Scientist: The target is Gene Transfer Agent (GTA) ORFG07 from Alphaproteobacteria: MAEYDIGDLRTRAAIETSTSTDDGGGGRAVVWTKLADIWAYVRATTGSEGFVHDRLSGSVSHEIVMRHRADVTPGMRITAGTRVFEIRAVFDPDGRRRWTRCLAQERDL

The starting binder is an antibody Fv: VH: QVQLVQSGAEVKKPGASVKVSCKASGYTFTDYYMHWVRQAPGQGLEWVGWIDPDDGKTFYAQKFRGRVTMTRDTSISTAYMELSRLRSDDTAVYYCARVYGPGSPDHLMYWGRGTLVTVSS VL: QAVLTQPPSVSGAPGQRVTISCTGSSSLNLDEQFVHWYQQLPGTAPKLLIYGDDNRASGVPDRFSGSKSGTSASLAITGLQAEDEADYYCQSNYDGPEISVFGGGTQLTVL

Backbone model:
Amino acid sequence: MAEYDIGDLRTRAAIETSTSTDDGGGGRAVVWTKLADIWAYVRATTGSEGFVHDRLSGSVSHEIVMRHRADVTPGMRITAGTRVFEIRAVFDPDGRRRWTRCLAQERDL
Amino acid sequence: QVQLVQSGAEVKKPGASVKVSCKASGYTFTDYYMHWVRQAPGQGLEWVGWIDPDDGKTFYAQKFRGRVTMTRDTSISTAYMELSRLRSDDTAVYYCARVYGPGSPDHLMYWGRGTLVTVSS
Amino acid sequence: QAVLTQPPSVSGAPGQRVTISCTGSSSLNLDEQFVHWYQQLPGTAPKLLIYGDDNRASGVPDRFSGSKSGTSASLAITGLQAEDEADYYCQSNYDGPEISVFGGGTQLTVL
């Protein structure tokens, strides 16, 4: 179990959630809205983490950690500058409601 | 109803120490960082530091390092700030303030009413 | 070192718009940080107005708004009212979340 502290959270990021809206042309547009600004720790996953995340290792590029919040779920995304990370899994890494650990796949937009 | 109740005013002589308390209620004390901010009479706000009540980790503004100690007692949900080797320019109201949320970028949502510490000879 | 500079005072008539600036020193790039704003009425603790650059805290009227561009942040108050007479402080971090910095404060006078 990794030990985190606030000084590790050095990336300014935003958590975003999506809604679908009518685009006026007969289709549906996906609109992303900001849920929150956060400080985050962002780390590329390593091969050793494939053992912990066996079913996710092929679909996960990054670990993203923030201070605990209950309102983060898979299907949301995290943005940091121009980078976009689709959240695939969300954990409480020590079970103490201190940290929210996200496993995410980075996407080009 | 988050509440932060601070100890009463203190009068101290130069060279003494003071320990201010901040009792928290209405939330899980160990989930949120606690900051200390002071304000000298007629002056602006000055950040002193923070404590993580869960593990007791602290971070102090450079100006106060070596003179300030922040602690907590999780059994009574109380944070403390002790300032030693007091000088007359330490006269100020000392506030405790809690961050909005654990993932928040440290905006201070809940404030105590402040504790006046007067240092005079 | 890391400093946030605010004008010492601003004034406006009831109904007018005022802005209060907050400028980071060369070592504090506000684009990389979050800026928060506080109101302090005489004899009271500060009250959070704006957080994360432009989000209003609960119960804060729409006439308060925040913005940030480059090394500068701004608090705007429209429809100025007598009860807005207070001191206003910006706050930011320096190089991540560990170190907090307050601006020197701005005294708003409502004429």
């Amino acid at each position: 179990m990794a030990e985190y502290d606030i000084g590790d959270l050095r990336t300014r990021a935003a958590i975003e959630t999506s809604t679908s809206t009518d685009d006026g042309g007969g289709g549906r547009a996906v609109v992303w809205t900001k849920l929150a600004d956060i400080w985050a720790y962002v780390r590329a996953t390593t091969g050793s983490e494939g053992f912990v995340h066996d079913r996710l290792s092929g679909s996960v590029s990054h670990e993203i950690v923030m201070r605990h919040r209950a309102d983060v779920t898979p299907g949301m995304r995290i943005t940091a500058g121009t980078r976009v990370f689709e959240i695939r899994a969300v954990f409480d890494p020590d079970g103490r409601r201190r940290w929210t650990r996200c496993l995410a796949q980075e996407r080009d937009l | 109803q988050v509440q932060l109740v601070q100890s009463g005013a203190e009068v101290k002589k130069p060279g003494a120490s003071v320990k201010v308390s901040c009792k928290a209620s209405g939330y899980t004390f160990t989930d949120y960082y606690m900051h200390w901010v002071r304000q000298a009479p007629g002056q602006g706000l000055e950040w002193v530091g923070w404590i993580d009540p869960d593990d007791g980790k602290t971070f102090y503004a450079q100006k106060f390092r070596g003179r300030v100690t922040m602690t907590r007692d999780t059994s009574i949900s109380t944070a403390y700030m002790e300032l030693s080797r007091l000088r007359s320019d330490d006269t100020a109201v000392y506030y405790c303030a809690r961050v909005y949320g654990p993932g928040s970028p440290d905006h201070l949502m809940y404030w105590g009413r402040g504790t006046l510490v007067t240092v005079s000879s | 070192q890391a400093v946030l500079t605010q004008p010492p005072s601003v004034s406006g008539a009831p109904g007018q718009r005022v802005t209060i600036s907050c400028t980071g020193s060369s070592s504090l790039n506000l684009d990389e940080q979050f800026v928060h704003w506080y109101q302090q009425l005489p004899g009271t603790a500060p009250k959070l107005l704006i957080y994360g650059d432009d989000n209003r805290a609960s119960g804060v009227p729409d006439r308060f708004s925040g913005s940030k561009s480059g090394t500068s942040a701004s608090l705007a108050i429209t429809g100025l009212q007598a009860e807005d007479e207070a001191d206003y402080y910006c706050q930011s971090n320096y190089d991540g979340p560990e170190i907090s910095v307050f601006g020197g404060g701005t005294q708003l006078t409502v004429l």

Where does it sit?

Colleague: On a hydrophobic patch of Ile6, Leu9, Ile38 and Trp39, bordered by Asp5, Asp37 and many arginines. Target residues have no prefix, while H: and L: mark the binder's heavy and light chains, each numbered sequentially. All structures and binding effects here are computed predictions, not experimental findings.

Scientist: Characterise the effect of H:lysine 57 to glutamate, H:proline 102 to aspartate and L:glutamate 98 to glycine.

Colleague: Very unfavourable: predicted binding suffers badly, so the starting design stays. Originally, H:Lys57 forms a salt bridge with Asp5, H:Pro102 rests against Arg67 and His68, and L:Glu98 against Gly7. The variant cannot be placed reliably. An acid facing Asp5 may be repelled, but no substitution is isolated.

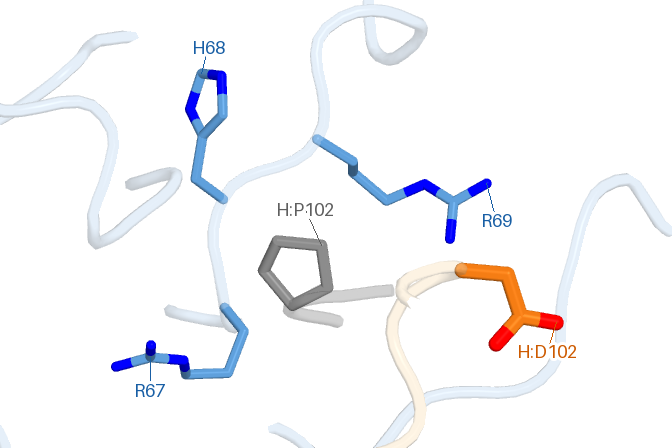
H:proline 102 to aspartate, overlaid on the earlier pose, with the old side chain gray, the new one orange and target residues Arg67, His68 and Arg69 blue. In every panel, a dashed line is a polar contact in that particular model; the text goes by what most predictions agree on, which may be fewer bonds.

Scientist: What does H:glycine 101 to glutamate do to affinity?

Colleague: It raises predicted affinity, giving the best design so far. This CDR-H3 glycine has no lasting target contact, whereas glutamate forms a salt bridge with Arg69. The charge pairing apparently outweighs H:Pro102 losing its packing against Arg67 and His68.

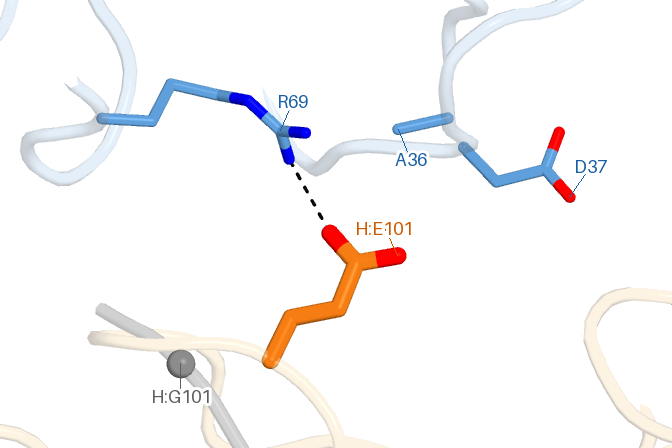
H:glycine 101 to glutamate, with Ala36, Asp37 and Arg69.

Scientist: What is the expected outcome of H:proline 105 to leucine with L:glutamine 33 to tyrosine?

Colleague: Likely impaired relative to the best design so far, so neither is kept. Leucine extends proline's Ile6 contact to Trp39 and Arg67. Tyrosine lies against Trp39, where glutamine only grazes Trp39 and Arg12. Elsewhere, L:Asp95 loses its salt bridge to Arg10, which may offset the added packing.

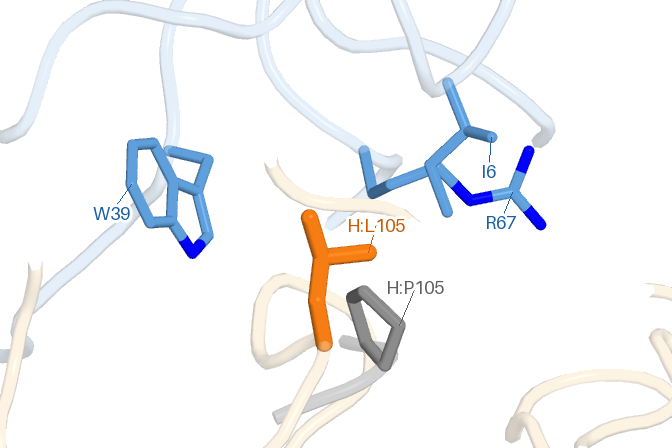
H:proline 105 to leucine, with Ile6, Trp39 and Arg67.

Scientist: Could H:proline 105 to leucine alone cost the binder some grip?

Colleague: Yes, the modelled grip loosens, and proline stays. Leucine again reaches Trp39 and Arg67 as well as Ile6, so the contacts do not explain the loss.

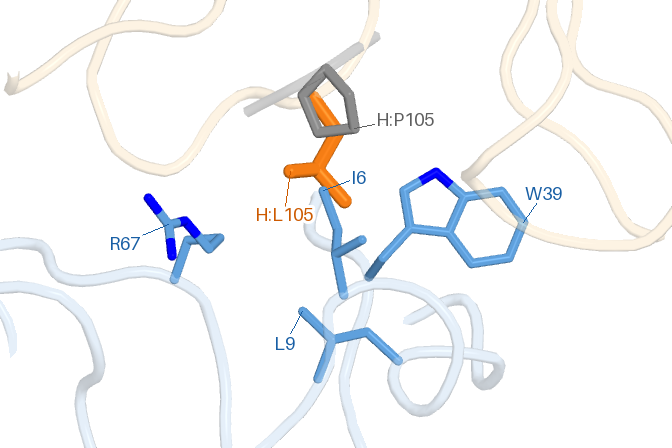
H:proline 105 to leucine, with Ile6, Leu9, Trp39 and Arg67.

Scientist: How would you characterise H:glutamate 101 to proline with L:glutamate 98 to tyrosine?

Colleague: Strongly unfavourable for predicted binding, and both are dropped. No trustworthy pose emerges. Proline cannot keep the Arg69 salt bridge and may constrain CDR-H3, while tyrosine may be too bulky where L:Glu98 meets Ile6 and Gly7.

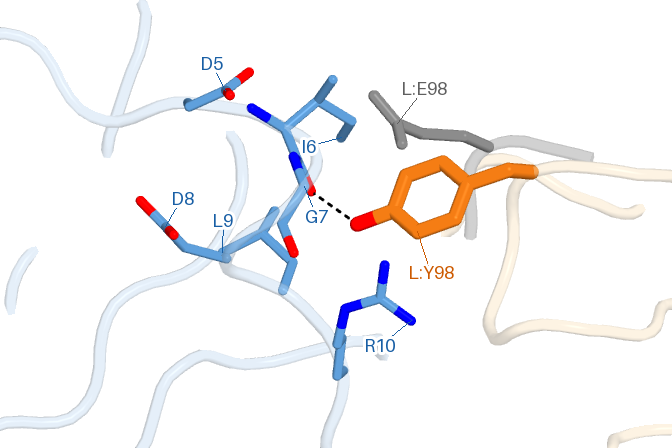
L:glutamate 98 to tyrosine, with the target stretch from Asp5 to Arg10.

Scientist: What happens to affinity with L:asparagine 93 to histidine?

Colleague: It is predicted to fall, so asparagine remains. In CDR-L3, L:Asn93 sits against Trp39, but histidine finds no stable contact. A new hydrogen bond from L:Glu98 to the Gly7 backbone seems insufficient compensation.

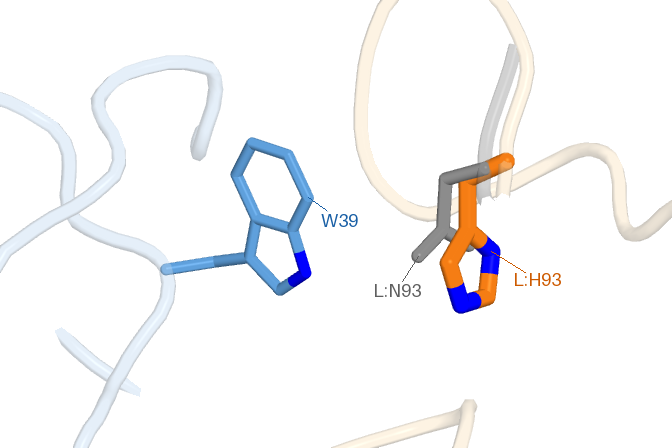
L:asparagine 93 to histidine, with Trp39.

Scientist: What should I expect from L:glutamine 33 to glutamate with L:glutamate 98 to leucine?

Colleague: Binding is expected to be comparable, and neither is adopted. L:Glu33 gains a hydrogen bond to Arg12 through its own backbone. Leucine removes a negative charge near Asp5 and keeps the Gly7 contact, but leaves Ile6. Meanwhile, H:Pro105 shifts from Ile6 to Asp37, and L:Asp95 loses its backbone hydrogen bond to Arg10. Gains and losses may cancel.

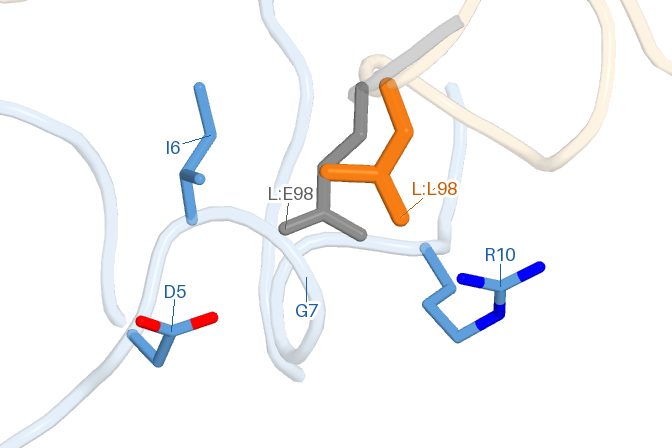
L:glutamate 98 to leucine, with Asp5, Ile6, Gly7 and Arg10.

Scientist: Could H:glutamate 101 to leucine with L:aspartate 53 to histidine weaken the hold?

Colleague: Yes, the predicted hold loosens greatly, with no dependable pose, so both acids stay. They pair with Arg69 and Arg12, respectively. Neither replacement is negatively charged, which plausibly hurts at this arginine-rich site, though their shares cannot be separated.

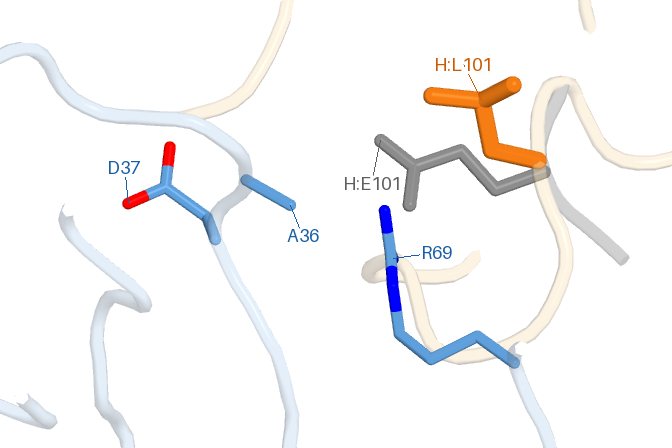
H:glutamate 101 to leucine, with Ala36, Asp37 and Arg69.

Scientist: Characterise L:glutamine 33 to tyrosine by itself.

Colleague: Unfavourable: computed binding suffers, and glutamine is retained. The ring settles against Trp39, but glutamine's faint Arg12 contact goes and L:Pro97 comes away from Leu9. Extra bulk in CDR-L1 may disturb the neighbouring fit.

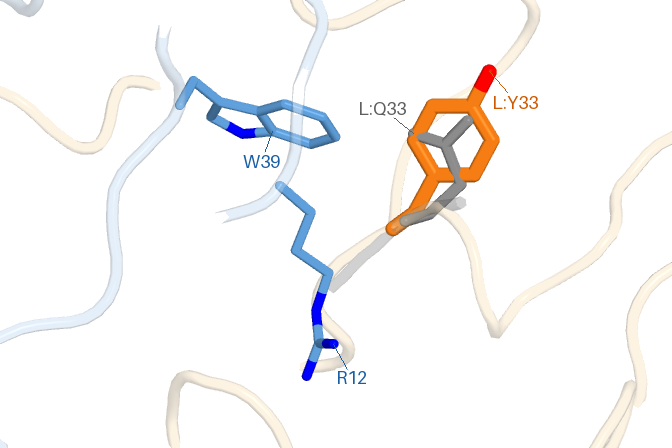
L:glutamine 33 to tyrosine, with Arg12 and Trp39.

Scientist: What do H:proline 105 to leucine, H:aspartate 106 to glutamate and L:aspartate 95 to asparagine do to affinity?

Colleague: They raise it in the prediction, and this becomes the best design so far. Positions 105 and 106 trade partners. Before, proline touches Ile6 while aspartate packs against and hydrogen-bonds to Trp39. Now H:Leu105 covers Asp37, Ile38 and Trp39, and the longer H:Glu106 reaches Ile6. L:Asn95 rests against Arg10 without aspartate's salt bridge or backbone hydrogen bond.

Backbone hydrogen bonds also form from H:Asp31 to Arg67 and H:Gly103 to His68, and H:Lys57 packs against Asp5. Salt bridges disappear between H:Asp52 and Arg67, H:Asp55 and Arg98, and H:Glu101 and Arg69. Since leucine alone is unfavourable, its value seems to depend on the accompanying substitutions.

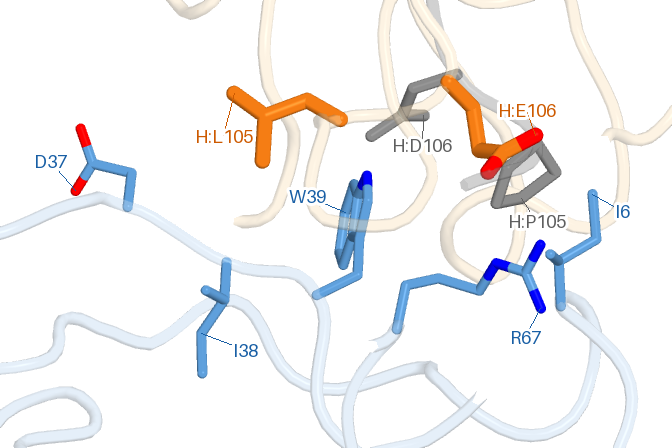
H:proline 105 to leucine and H:aspartate 106 to glutamate, the old binder overlaid on the new pose, with Ile6, Asp37, Ile38, Trp39 and Arg67.

Scientist: Give the expected outcome of H:aspartate 54 to tyrosine, H:leucine 105 to phenylalanine and H:glutamate 106 to serine.

Colleague: Likely impaired, so none carries forward. Tyrosine touches Arg96 and Arg98 but forfeits aspartate's salt bridges to them. Phenylalanine keeps Trp39 and exchanges Asp37 and Ile38 for Ile6, Leu9 and Arg67, while serine lets go of Ile6. Salt bridges appear elsewhere, including H:Asp55 with Arg98, but backbone hydrogen bonds to Arg67 and Arg12 vanish. The lost charge at position 54 is one possible cause.

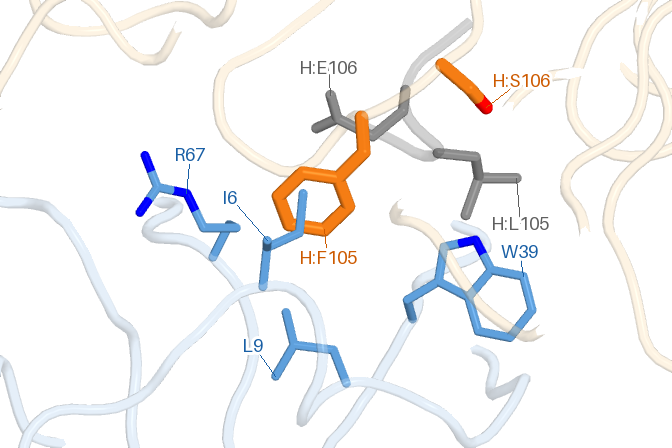
H:leucine 105 to phenylalanine and H:glutamate 106 to serine, the old binder overlaid on the new pose, with Ile6, Leu9, Trp39 and Arg67.

Scientist: Could H:tryptophan 50 to phenylalanine, H:glutamate 106 to leucine and L:phenylalanine 34 to tyrosine cost any grip?

Colleague: Yes, the modelled grip loosens sharply, and the variant is set aside. Both heavy-chain positions still touch Ile6. Tyrosine preserves the packing against Arg12, Asp37, Ile38 and Trp39, adding hydrogen bonds to the Ala13 and Ile38 backbones. H:Asp31 loses its bond to Arg67 and L:Asn95 leaves Arg10, but the contacts hardly explain so large a drop.

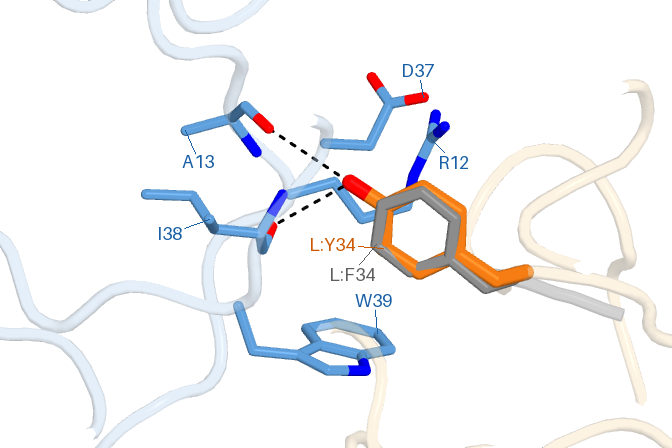
L:phenylalanine 34 to tyrosine, with Arg12, Ala13, Asp37, Ile38 and Trp39.

Scientist: Describe the effect of H:aspartate 52 to tyrosine with L:glutamine 33 to tyrosine.

Colleague: Very unfavourable: predicted binding suffers heavily, and neither is kept. In the best design so far, H:Asp52 pairs with Arg98, while L:Gln33 contacts Trp39 and bonds to Arg12 through its own backbone. The variant's placement is uncertain. L:Tyr33 is already unfavourable alone, and removing an arginine's acidic partner may compound that.

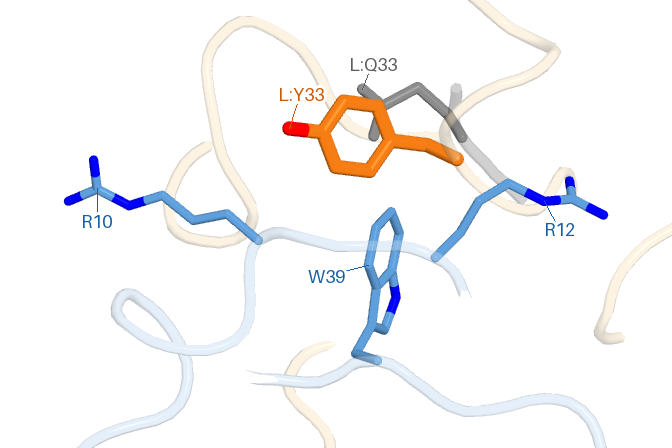
L:glutamine 33 to tyrosine, overlaid on the earlier pose, with Arg10, Arg12 and Trp39.

Scientist: How does affinity respond to H:aspartate 31 to glutamine with H:proline 102 to aspartate?

Colleague: Predicted affinity rises, and both join the best design so far. In CDR-H1, glutamine keeps the backbone hydrogen bond to Arg67 and also bonds to the Arg97 backbone, perhaps thanks to its longer reach. The neighbouring H:Thr30 backbone now bonds to Arg98. H:Asp102 only brushes Arg69, much as proline brushes Arg67 and His68. The new bonds lie in CDR-H1, but either substitution could contribute.

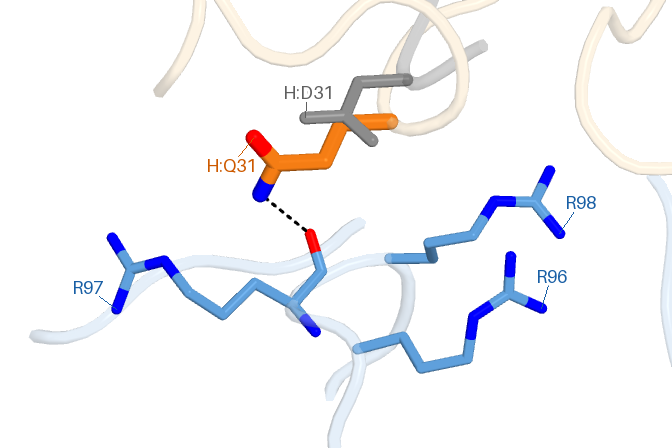
H:aspartate 31 to glutamine, with Arg96, Arg97 and Arg98.

Scientist: What is expected of L:serine 100 to alanine?

Colleague: Predicted binding is comparable, so serine stays. Neither side chain steadily touches the target, which probably explains the indifference.

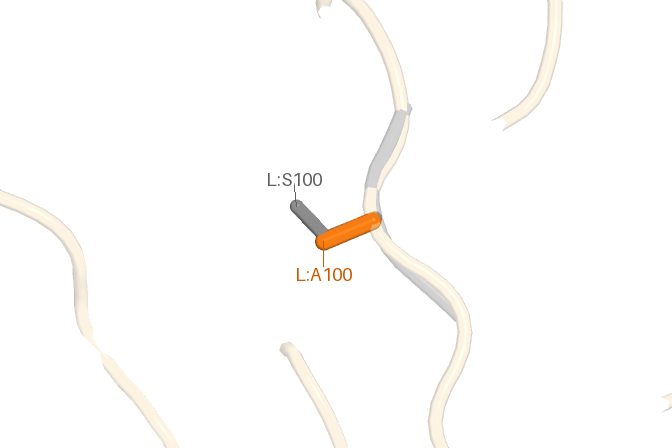
L:serine 100 to alanine, with no target residue near enough to draw.

Scientist: Could H:glutamine 31 to tyrosine, H:serine 104 to arginine and H:leucine 105 to arginine loosen the grip?

Colleague: Yes, the computed grip loosens severely, no credible pose remains, and all are discarded. They replace the glutamine that bonds to Arg97, a serine skimming Arg67 and the Asp37 to Trp39 stretch, and the leucine covering that stretch. Bulky positive side chains probably suit neither the hydrophobic patch nor the nearby arginines, though tyrosine may also matter.

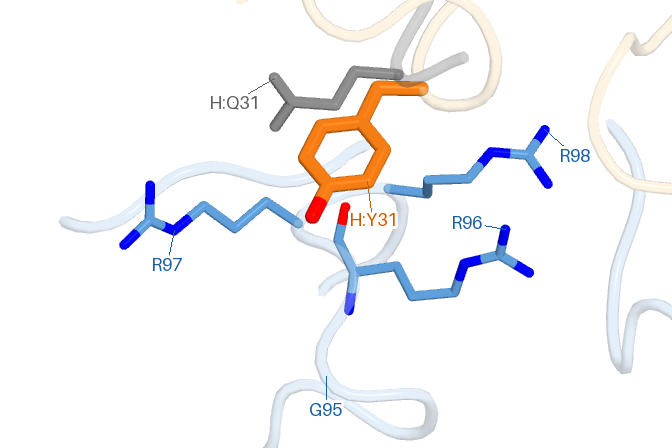
H:glutamine 31 to tyrosine, with Gly95, Arg96, Arg97 and Arg98.

Scientist: Which design is best overall?

Colleague: The one carrying H:Gln31, H:Glu101, H:Asp102, H:Leu105, H:Glu106 and L:Asn95. It is predicted to bind far better than the start, with a confidently modelled interface. Its sequence is: VH: QVQLVQSGAEVKKPGASVKVSCKASGYTFTQYYMHWVRQAPGQGLEWVGWIDPDDGKTFYAQKFRGRVTMTRDTSISTAYMELSRLRSDDTAVYYCARVYEDGSLEHLMYWGRGTLVTVSS VL: QAVLTQPPSVSGAPGQRVTISCTGSSSLNLDEQFVHWYQQLPGTAPKLLIYGDDNRASGVPDRFSGSKSGTSASLAITGLQAEDEADYYCQSNYNGPEISVFGGGTQLTVL

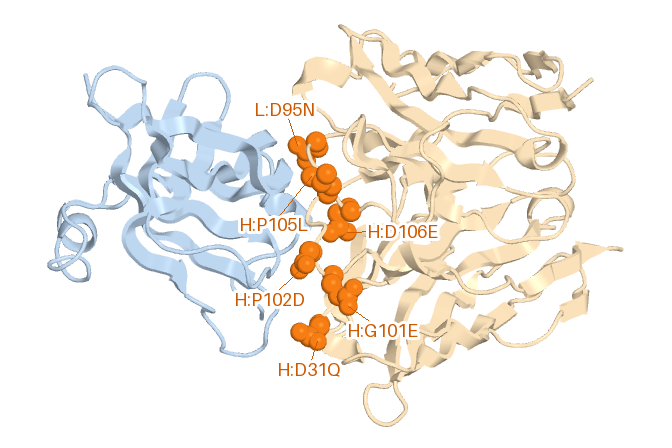
The final complex, with the target pale blue, the binder pale orange and side chains that differ from the start as orange spheres.

Scientist: What does this target want from a binder?

Colleague: The predictions favour a nonpolar centre with an acidic and polar rim. L:Phe34, H:Leu105 and L:Pro97 cover Trp39 and its neighbours, while H:Tyr33, H:Trp50 and H:Glu106 meet Ile6. Leucine at H:105 is favoured only in the company of H:Glu106 and L:Asn95.

Around the rim, H:Asp52 pairs with Arg98, H:Asp54 with Arg96 and Arg98, L:Asp53 with Arg12, and H:Lys57 with Asp5, while H:Gln31 supplies hydrogen bonds. Glutamate at H:101 helps on its own, although its Arg69 salt bridge is absent from the final model.

The predictions argue against tyrosine at L:33 and histidine at L:93. On the less direct evidence of combined substitutions, they also discourage removing the acids at H:52, H:54 and L:53, reversing the charge at H:57, or adding arginines to CDR-H3. Extra contact from a larger side chain is not enough by itself.